The target is peptidyl-prolyl cis-trans isomerase.

Target sequence: MAAKAFFDIKAGDERLGRIIFELFNDVPDTTRNFRELCTHKNNFGYKGSVFHRIIPGFMCQGGDFTNGDGTGGKSIYGNKFKDENFNHKHEAFSLSMANAGPNTNGSQFFITTVPCSWLDGKHVVFGKVVSGIDVVKKMESLGSTSGKPSKKIIIEDCGEC

Starting minibinder sequence: QNIPSNEAALRKAVEEFVAIAKYFGLVPMSPEDIEQMMRQIYKDRLDEEDFQKALKRAKELLQ

Predicted complex (target, then binder):
């Protein structure tokens, strides 16, 4: 049974809708981290955090729930954990781990909006958008080439489904 | 006459793209990856002449 997670997205005070991800079975350490950060099982996680960097034609990045600006975040295992594998390639609307080089996964992730083969083997892909592509496209439209969104893009709610 | 505004936009696009590539740890990049990624990001911001100039500069900096 494929595990699924959701985000309910707000842009400023306007609700954009729900994104649903399918999480891949062959990356269990990486998907466990994401699921538990969605459910706040360990009393911390993504609820109320922002997408701090959105670049139209590329990706939407979030998951820094400690600093909100790309400098923070932590995993359920500690500050960082290893790259589990690179079995999955970056398709459009892939869910992938942000990092600062090999074996530096924390909590930050990105959702691609186009195929990104130049990231293959460098970032661990652990899921894909299966519903709410229109929500991701709305978020993308609020980004910029510098990455700063024109509105605050918030994970209002998140969890398993 | 109107060259300074086009040159500024071209320079800004190259600077932004180089920053993106470095942030994601992509250097060195193949010329094919540079072109594909730049077209996806800048397709509606630069005409083809300015895009080719920006692409040439990005290839010099990121290969």

All structures and binding outcomes described here are computed predictions, and none comes from a measurement.

## Variant 1: position 33

The binder receives valine in place of Asp33, a helix 2 residue that rests against the target's Trp118. The swap is expected to reduce affinity, and the starting design remains the parent, the design on which the next variant is built. The variant cannot be placed reliably on the target. Valine's branching and the loss of the charge may unsettle the beginning of this helix.

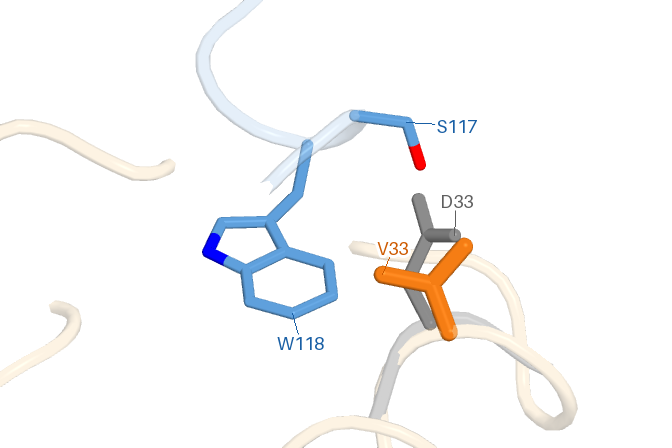
Valine in place of binder Asp33, overlaid on the parent's pose near target Ser117 and Trp118, with the old side chain gray, the new one orange and target residues blue. These views use one predicted model apiece and draw its polar contacts as dashes; the text goes by what most predictions agree on, which may be fewer bonds.

## Variant 2: position 40

Further along helix 2, this variant has asparagine in place of Gln40, which contacts the target's Val114. The modelled interface improves, and the variant becomes the parent. Asn40 only grazes target Pro56, Gly57, Val114, Pro115 and Trp118. It keeps the amide but is shorter by a methylene, so the gain may reflect an easier fit in a confined space.

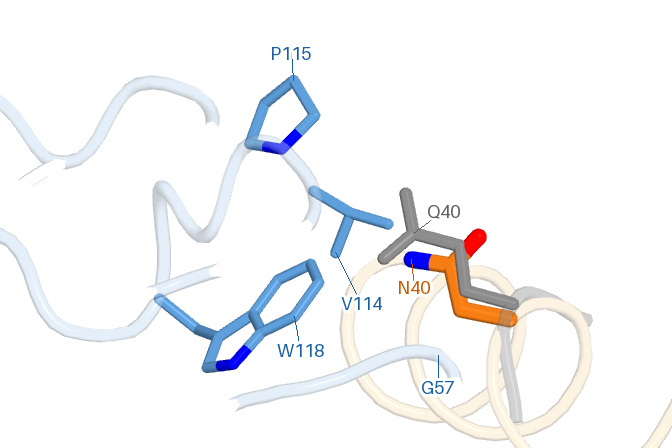
Asparagine in place of binder Gln40, with target Gly57, Val114, Pro115 and Trp118.

## Variant 3: position 40

Next comes isoleucine in place of Asn40, which lightly brushes the target around Gly57 and Val114. This variant is far inferior by the score, so asparagine stays. No dependable binding pose emerges. A branched, nonpolar side chain probably fits poorly beside the exposed backbone of the target's loop.

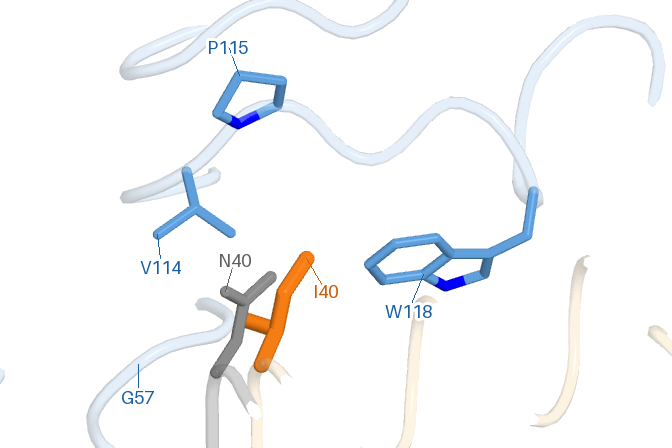
Isoleucine in place of binder Asn40, beside target Gly57, Val114, Pro115 and Trp118.

## Variant 4: positions 37 and 40

Helix 2 takes two swaps, tyrosine in place of Met37 and serine in place of Asn40. Met37 lies against target Phe58 and Trp118, while Asn40 skims the patch around target Gly57. Together the swaps are expected to hurt badly, and neither is kept. The predicted placement is uncertain. A rigid tyrosine ring may not fit where flexible methionine does, although this variant alone cannot assign the loss to either swap.

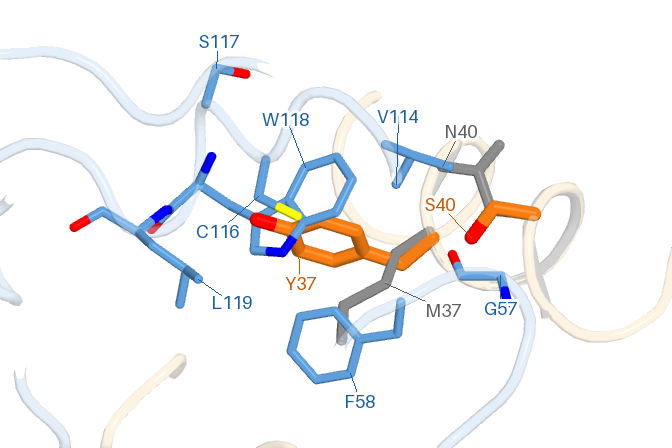
Tyrosine in place of binder Met37 and serine in place of Asn40, overlaid on the parent's pose near target Gly57, Phe58, Val114 and Trp118.

## Variant 5: position 26

The loop after helix 1 carries aspartate in place of Leu26, whose side chain nestles against target Trp118 and Leu119. The modelled interface deteriorates sharply, and the parent is retained. The prediction settles on no trustworthy pose. The likely cause is that aspartate removes a hydrophobic contact and brings a charge to a nonpolar surface, where shedding water is costly.

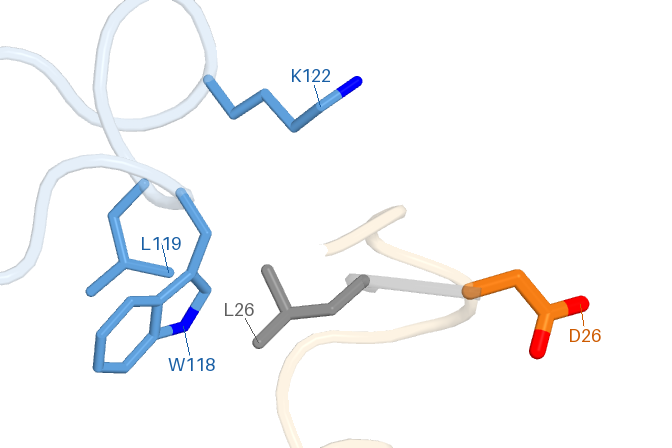
Aspartate in place of binder Leu26, with target Trp118, Leu119 and Lys122.

## Variant 6: position 24

Here helix 1 has tryptophan in place of Phe24. The phenylalanine sits among target Phe58, Met59, Phe110, Leu119 and His123, and makes a backbone hydrogen bond to that histidine. The swap is expected to reduce affinity greatly and is dropped. Its contacts cannot be assigned with confidence. Tryptophan is still aromatic, but its fused rings are probably too large for this pocket.

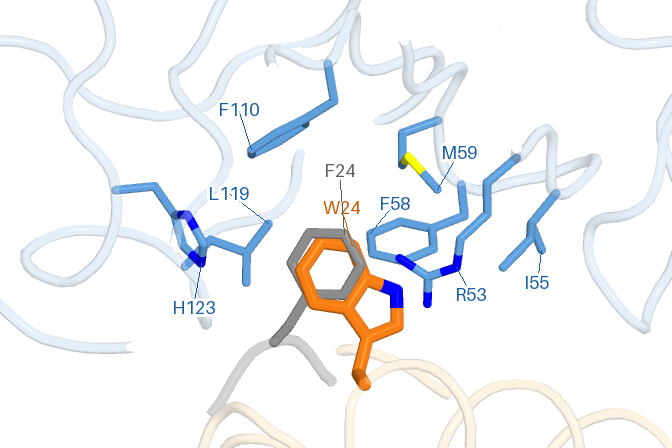
Tryptophan in place of binder Phe24, among target Phe58, Met59, Phe110, Leu119 and His123.

## Variant 7: position 16

This variant puts alanine in place of Glu16, a helix 1 residue that both touches and hydrogen-bonds to target Thr145. By the score it is far inferior, and Glu16 is retained. The binder has no well-defined position on the target. Alanine cannot supply the side-chain hydrogen bond or match glutamate's reach, which suggests that this polar contact helps to position helix 1.

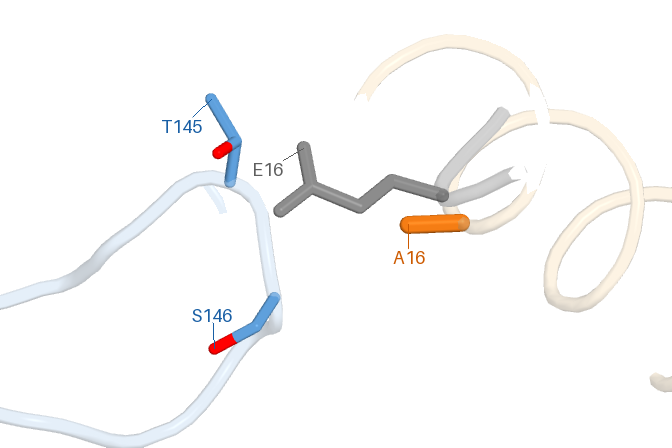
Alanine in place of binder Glu16, overlaid on the parent's pose near target Thr145 and Ser146.

## Variant 8: position 47

The swap is serine in place of Asp47, which lies in the loop after helix 2 and has no consistent contact with the target. It is expected to enhance affinity, and the variant becomes the parent, carrying Asn40 and Ser47. Serine makes no consistent contact either, so the contacts do not explain the gain. An effect on the loop's shape or charge is possible.

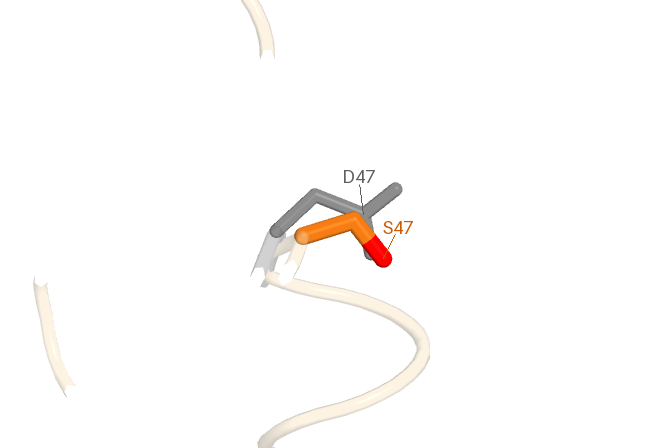
Serine in place of binder Asp47, with no target residue near enough to be drawn.

## Variant 9: position 24

The binder now has lysine in place of Phe24, the ring enclosed by target Phe58, Met59, Phe110, Leu119 and His123. A large deterioration of the modelled interface follows, and the parent stands. No reliable complex is predicted. Lysine presumably fails to fill the space as a ring does, and would bury a charge among mostly hydrophobic side chains.

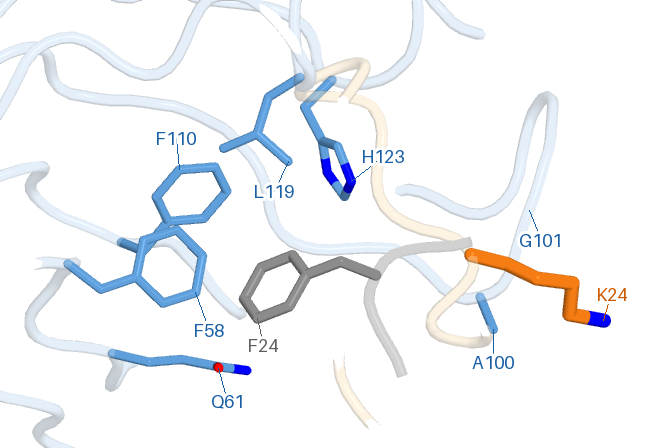
Lysine in place of binder Phe24, overlaid on the parent's pose near target Phe58, Gln61, Phe110, Leu119 and His123.

## Variant 10: position 37

This variant has isoleucine in place of Met37, the helix 2 residue that meets target Phe58 and Trp118. The swap is expected to hurt severely and is not carried forward. The resulting pose is too uncertain to interpret. Hydrophobicity alone appears insufficient here: methionine's long, unbranched chain may adapt to the aromatic rings in a way that isoleucine cannot.

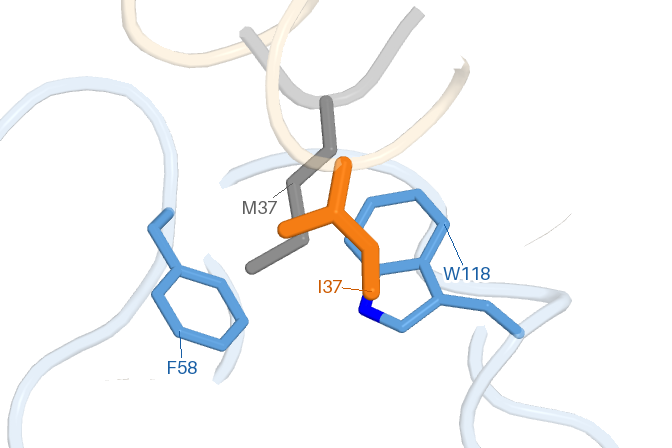
Isoleucine in place of binder Met37, with target Phe58 and Trp118.

## Variant 11: positions 19 and 23

Helix 1 receives glutamate in place of Ala19 and aspartate in place of Tyr23. Ala19 has no persistent target contact, whereas Tyr23 leans on target Arg53 and Gln61 and hydrogen-bonds to the latter. The variant is superior by the score, and both swaps pass into the parent.

Asp23 forms a salt bridge with target Arg53, while Glu19 finds no lasting partner on the target. The contacts between position 23 and target Gln61 disappear, and binder Phe24 no longer presses against target His123, although its backbone hydrogen bond remains. The charge pair plausibly outweighs these losses, but neither swap is tested alone, so a contribution from Glu19 cannot be excluded.

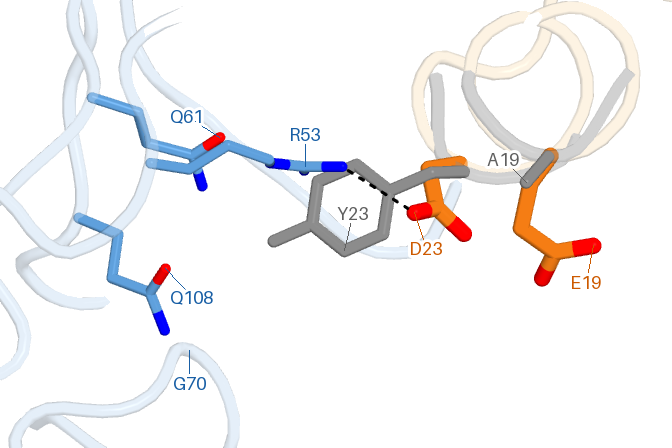
Aspartate in place of binder Tyr23 and glutamate in place of Ala19, with target Arg53, Gln61, Gly70 and Gln108.

## Variant 12: positions 24 and 41

Valine in place of Phe24 is combined with methionine in place of Ile41. Phe24 contacts target Phe58, Met59, Phe110 and Leu119, and Ile41, on helix 2, contacts target Ile55, Phe58 and Thr145. The pair is expected to reduce affinity substantially, and the parent is unchanged. The model offers no secure placement. Both swaps could disturb the packing around target Phe58, and this comparison does not separate their effects.

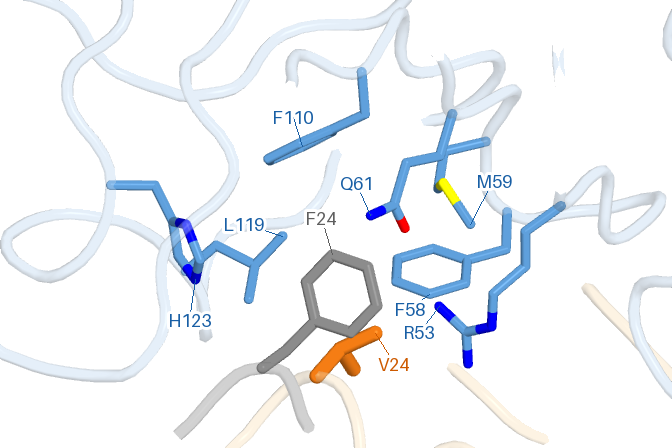
Valine in place of binder Phe24, with target Phe58, Met59, Phe110, Leu119 and His123.

## Variant 13: position 24

With alanine in place of Phe24, a methyl group replaces the side chain that contacts target Phe58, Met59, Phe110 and Leu119. The variant is far inferior by the score and is set aside. It has no convincing pose. Alanine could in principle keep the backbone hydrogen bond to target His123, so the loss more likely comes from leaving the pocket empty.

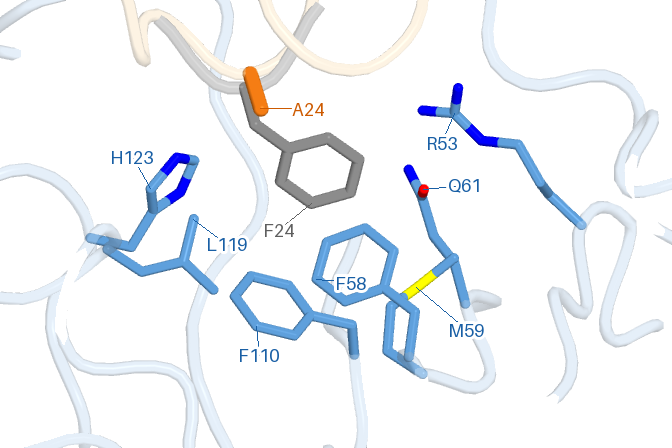
Alanine in place of binder Phe24, overlaid on the parent's pose among target Phe58, Met59, Phe110 and Leu119.

## Variant 14: position 40

The only swap is serine in place of Asn40, which in the current parent rests against target Gly57. Predicted affinity is essentially unchanged, and the parent keeps asparagine. Ser40 hydrogen-bonds to the backbone of target Gly57, and binder Gln36 gains a hydrogen bond to target Ser117. Meanwhile, binder Gly25 loses its backbone hydrogen bond to target Lys122, and binder Ile41 loses contact with target Thr145.

These changes may roughly cancel, consistent with position 40 suiting short polar residues. The tolerance of serine also points to Tyr37 as the likelier source of the loss in variant 4, although the parents differ.

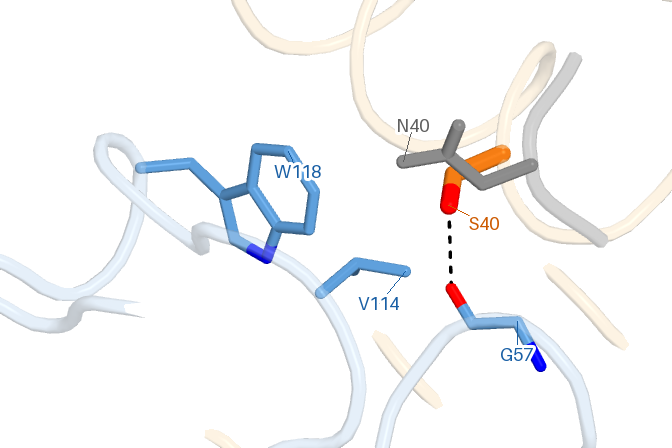
Serine in place of binder Asn40, with target Gly57, Val114 and Trp118.

## Variant 15: position 24

Valine in place of Phe24 now appears alone, at the site bordered by target Phe58, Met59, Phe110 and Leu119. The modelled interface deteriorates severely, so phenylalanine stays. No pose is predicted with confidence. Valine is hydrophobic but probably too short to fill the pocket. This swap is sufficient to account for the outcome of variant 12, leaving the effect of Met41 unknown.

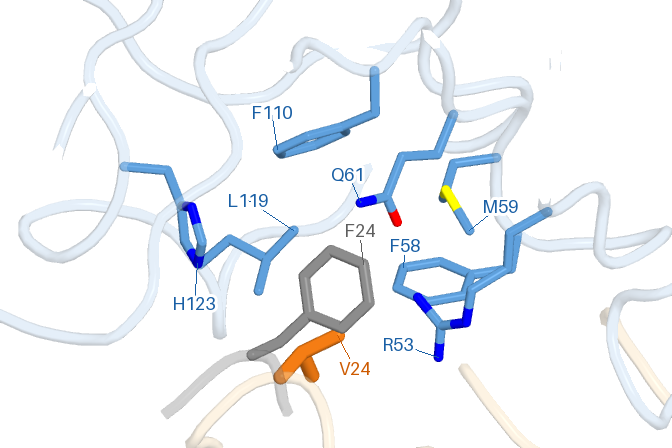
Valine in place of binder Phe24, near target Arg53, Phe58, Met59, Phe110 and Leu119.

## Variant 16: position 41

Helix 2 carries lysine in place of Ile41, which lies against target Ile55, Phe58 and Thr145. The swap is expected to hurt greatly and is discarded. Where the variant would sit is unclear. A flexible, charged side chain is probably a poor substitute for compact hydrophobic packing on this largely nonpolar patch.

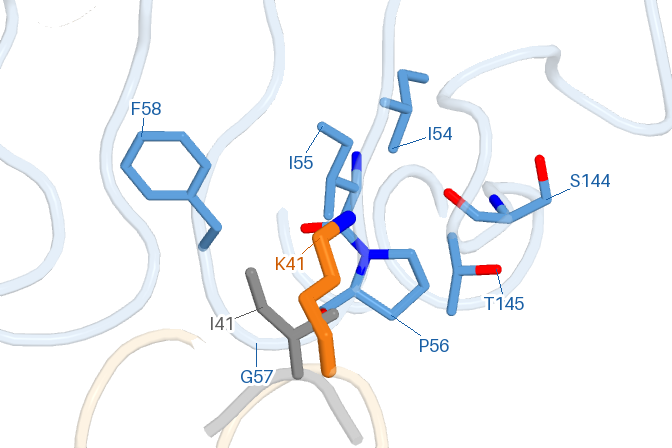
Lysine in place of binder Ile41, overlaid on the parent's pose near target Ile55, Phe58 and Thr145.

## Final design and target preferences

The best design overall is variant 11. It has glutamate in place of Ala19, aspartate in place of Tyr23, asparagine in place of Gln40 and serine in place of Asp47. It is far superior to the starting design by the score, and its interface is predicted with confidence.

Final sequence: QNIPSNEAALRKAVEEFVEIAKDFGLVPMSPEDIEQMMRNIYKDRLSEEDFQKALKRAKELLQ

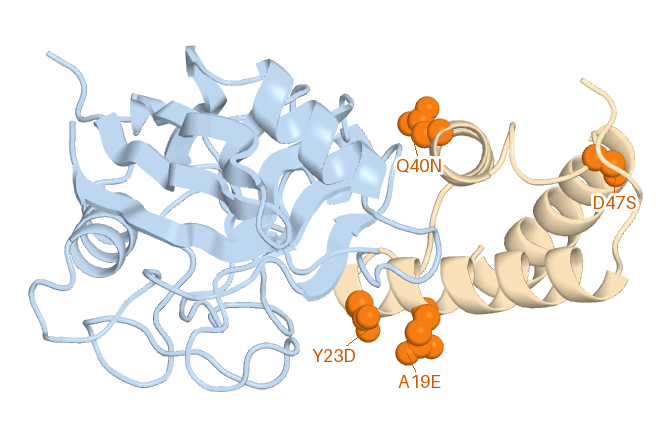
The final complex, with the target pale blue, the binder pale orange and the side chains that differ from the start shown as orange spheres.

The predictions favor a closely fitted hydrophobic center. Binder position 24 calls for phenylalanine, which occupies the pocket formed by target Phe58, Met59, Phe110 and Leu119. Around it, the preferred residues are leucine at 26 against target Trp118 and Leu119, flexible methionine at 37 against target Phe58 and Trp118, and a nonpolar residue such as isoleucine at 41 against target Ile55 and Phe58.

Around that center, the predictions favor polar side chains: glutamate at 16 to hydrogen-bond with target Thr145, aspartate over valine at 33 beside target Trp118, and a short asparagine or serine at 40 beside target Gly57. Aspartate at 23, paired with target Arg53, is favored in combination with glutamate at 19. Serine at 47 is expected to help despite having no persistent target contact.

The changes to avoid, by these predictions, are enlarging or shrinking the side chain at 24, bringing charge into the hydrophobic contacts at 24, 26 or 41, and trimming position 16 to alanine. Isoleucine is disfavored at both 37 and 40, and tyrosine is probably a poor choice at 37.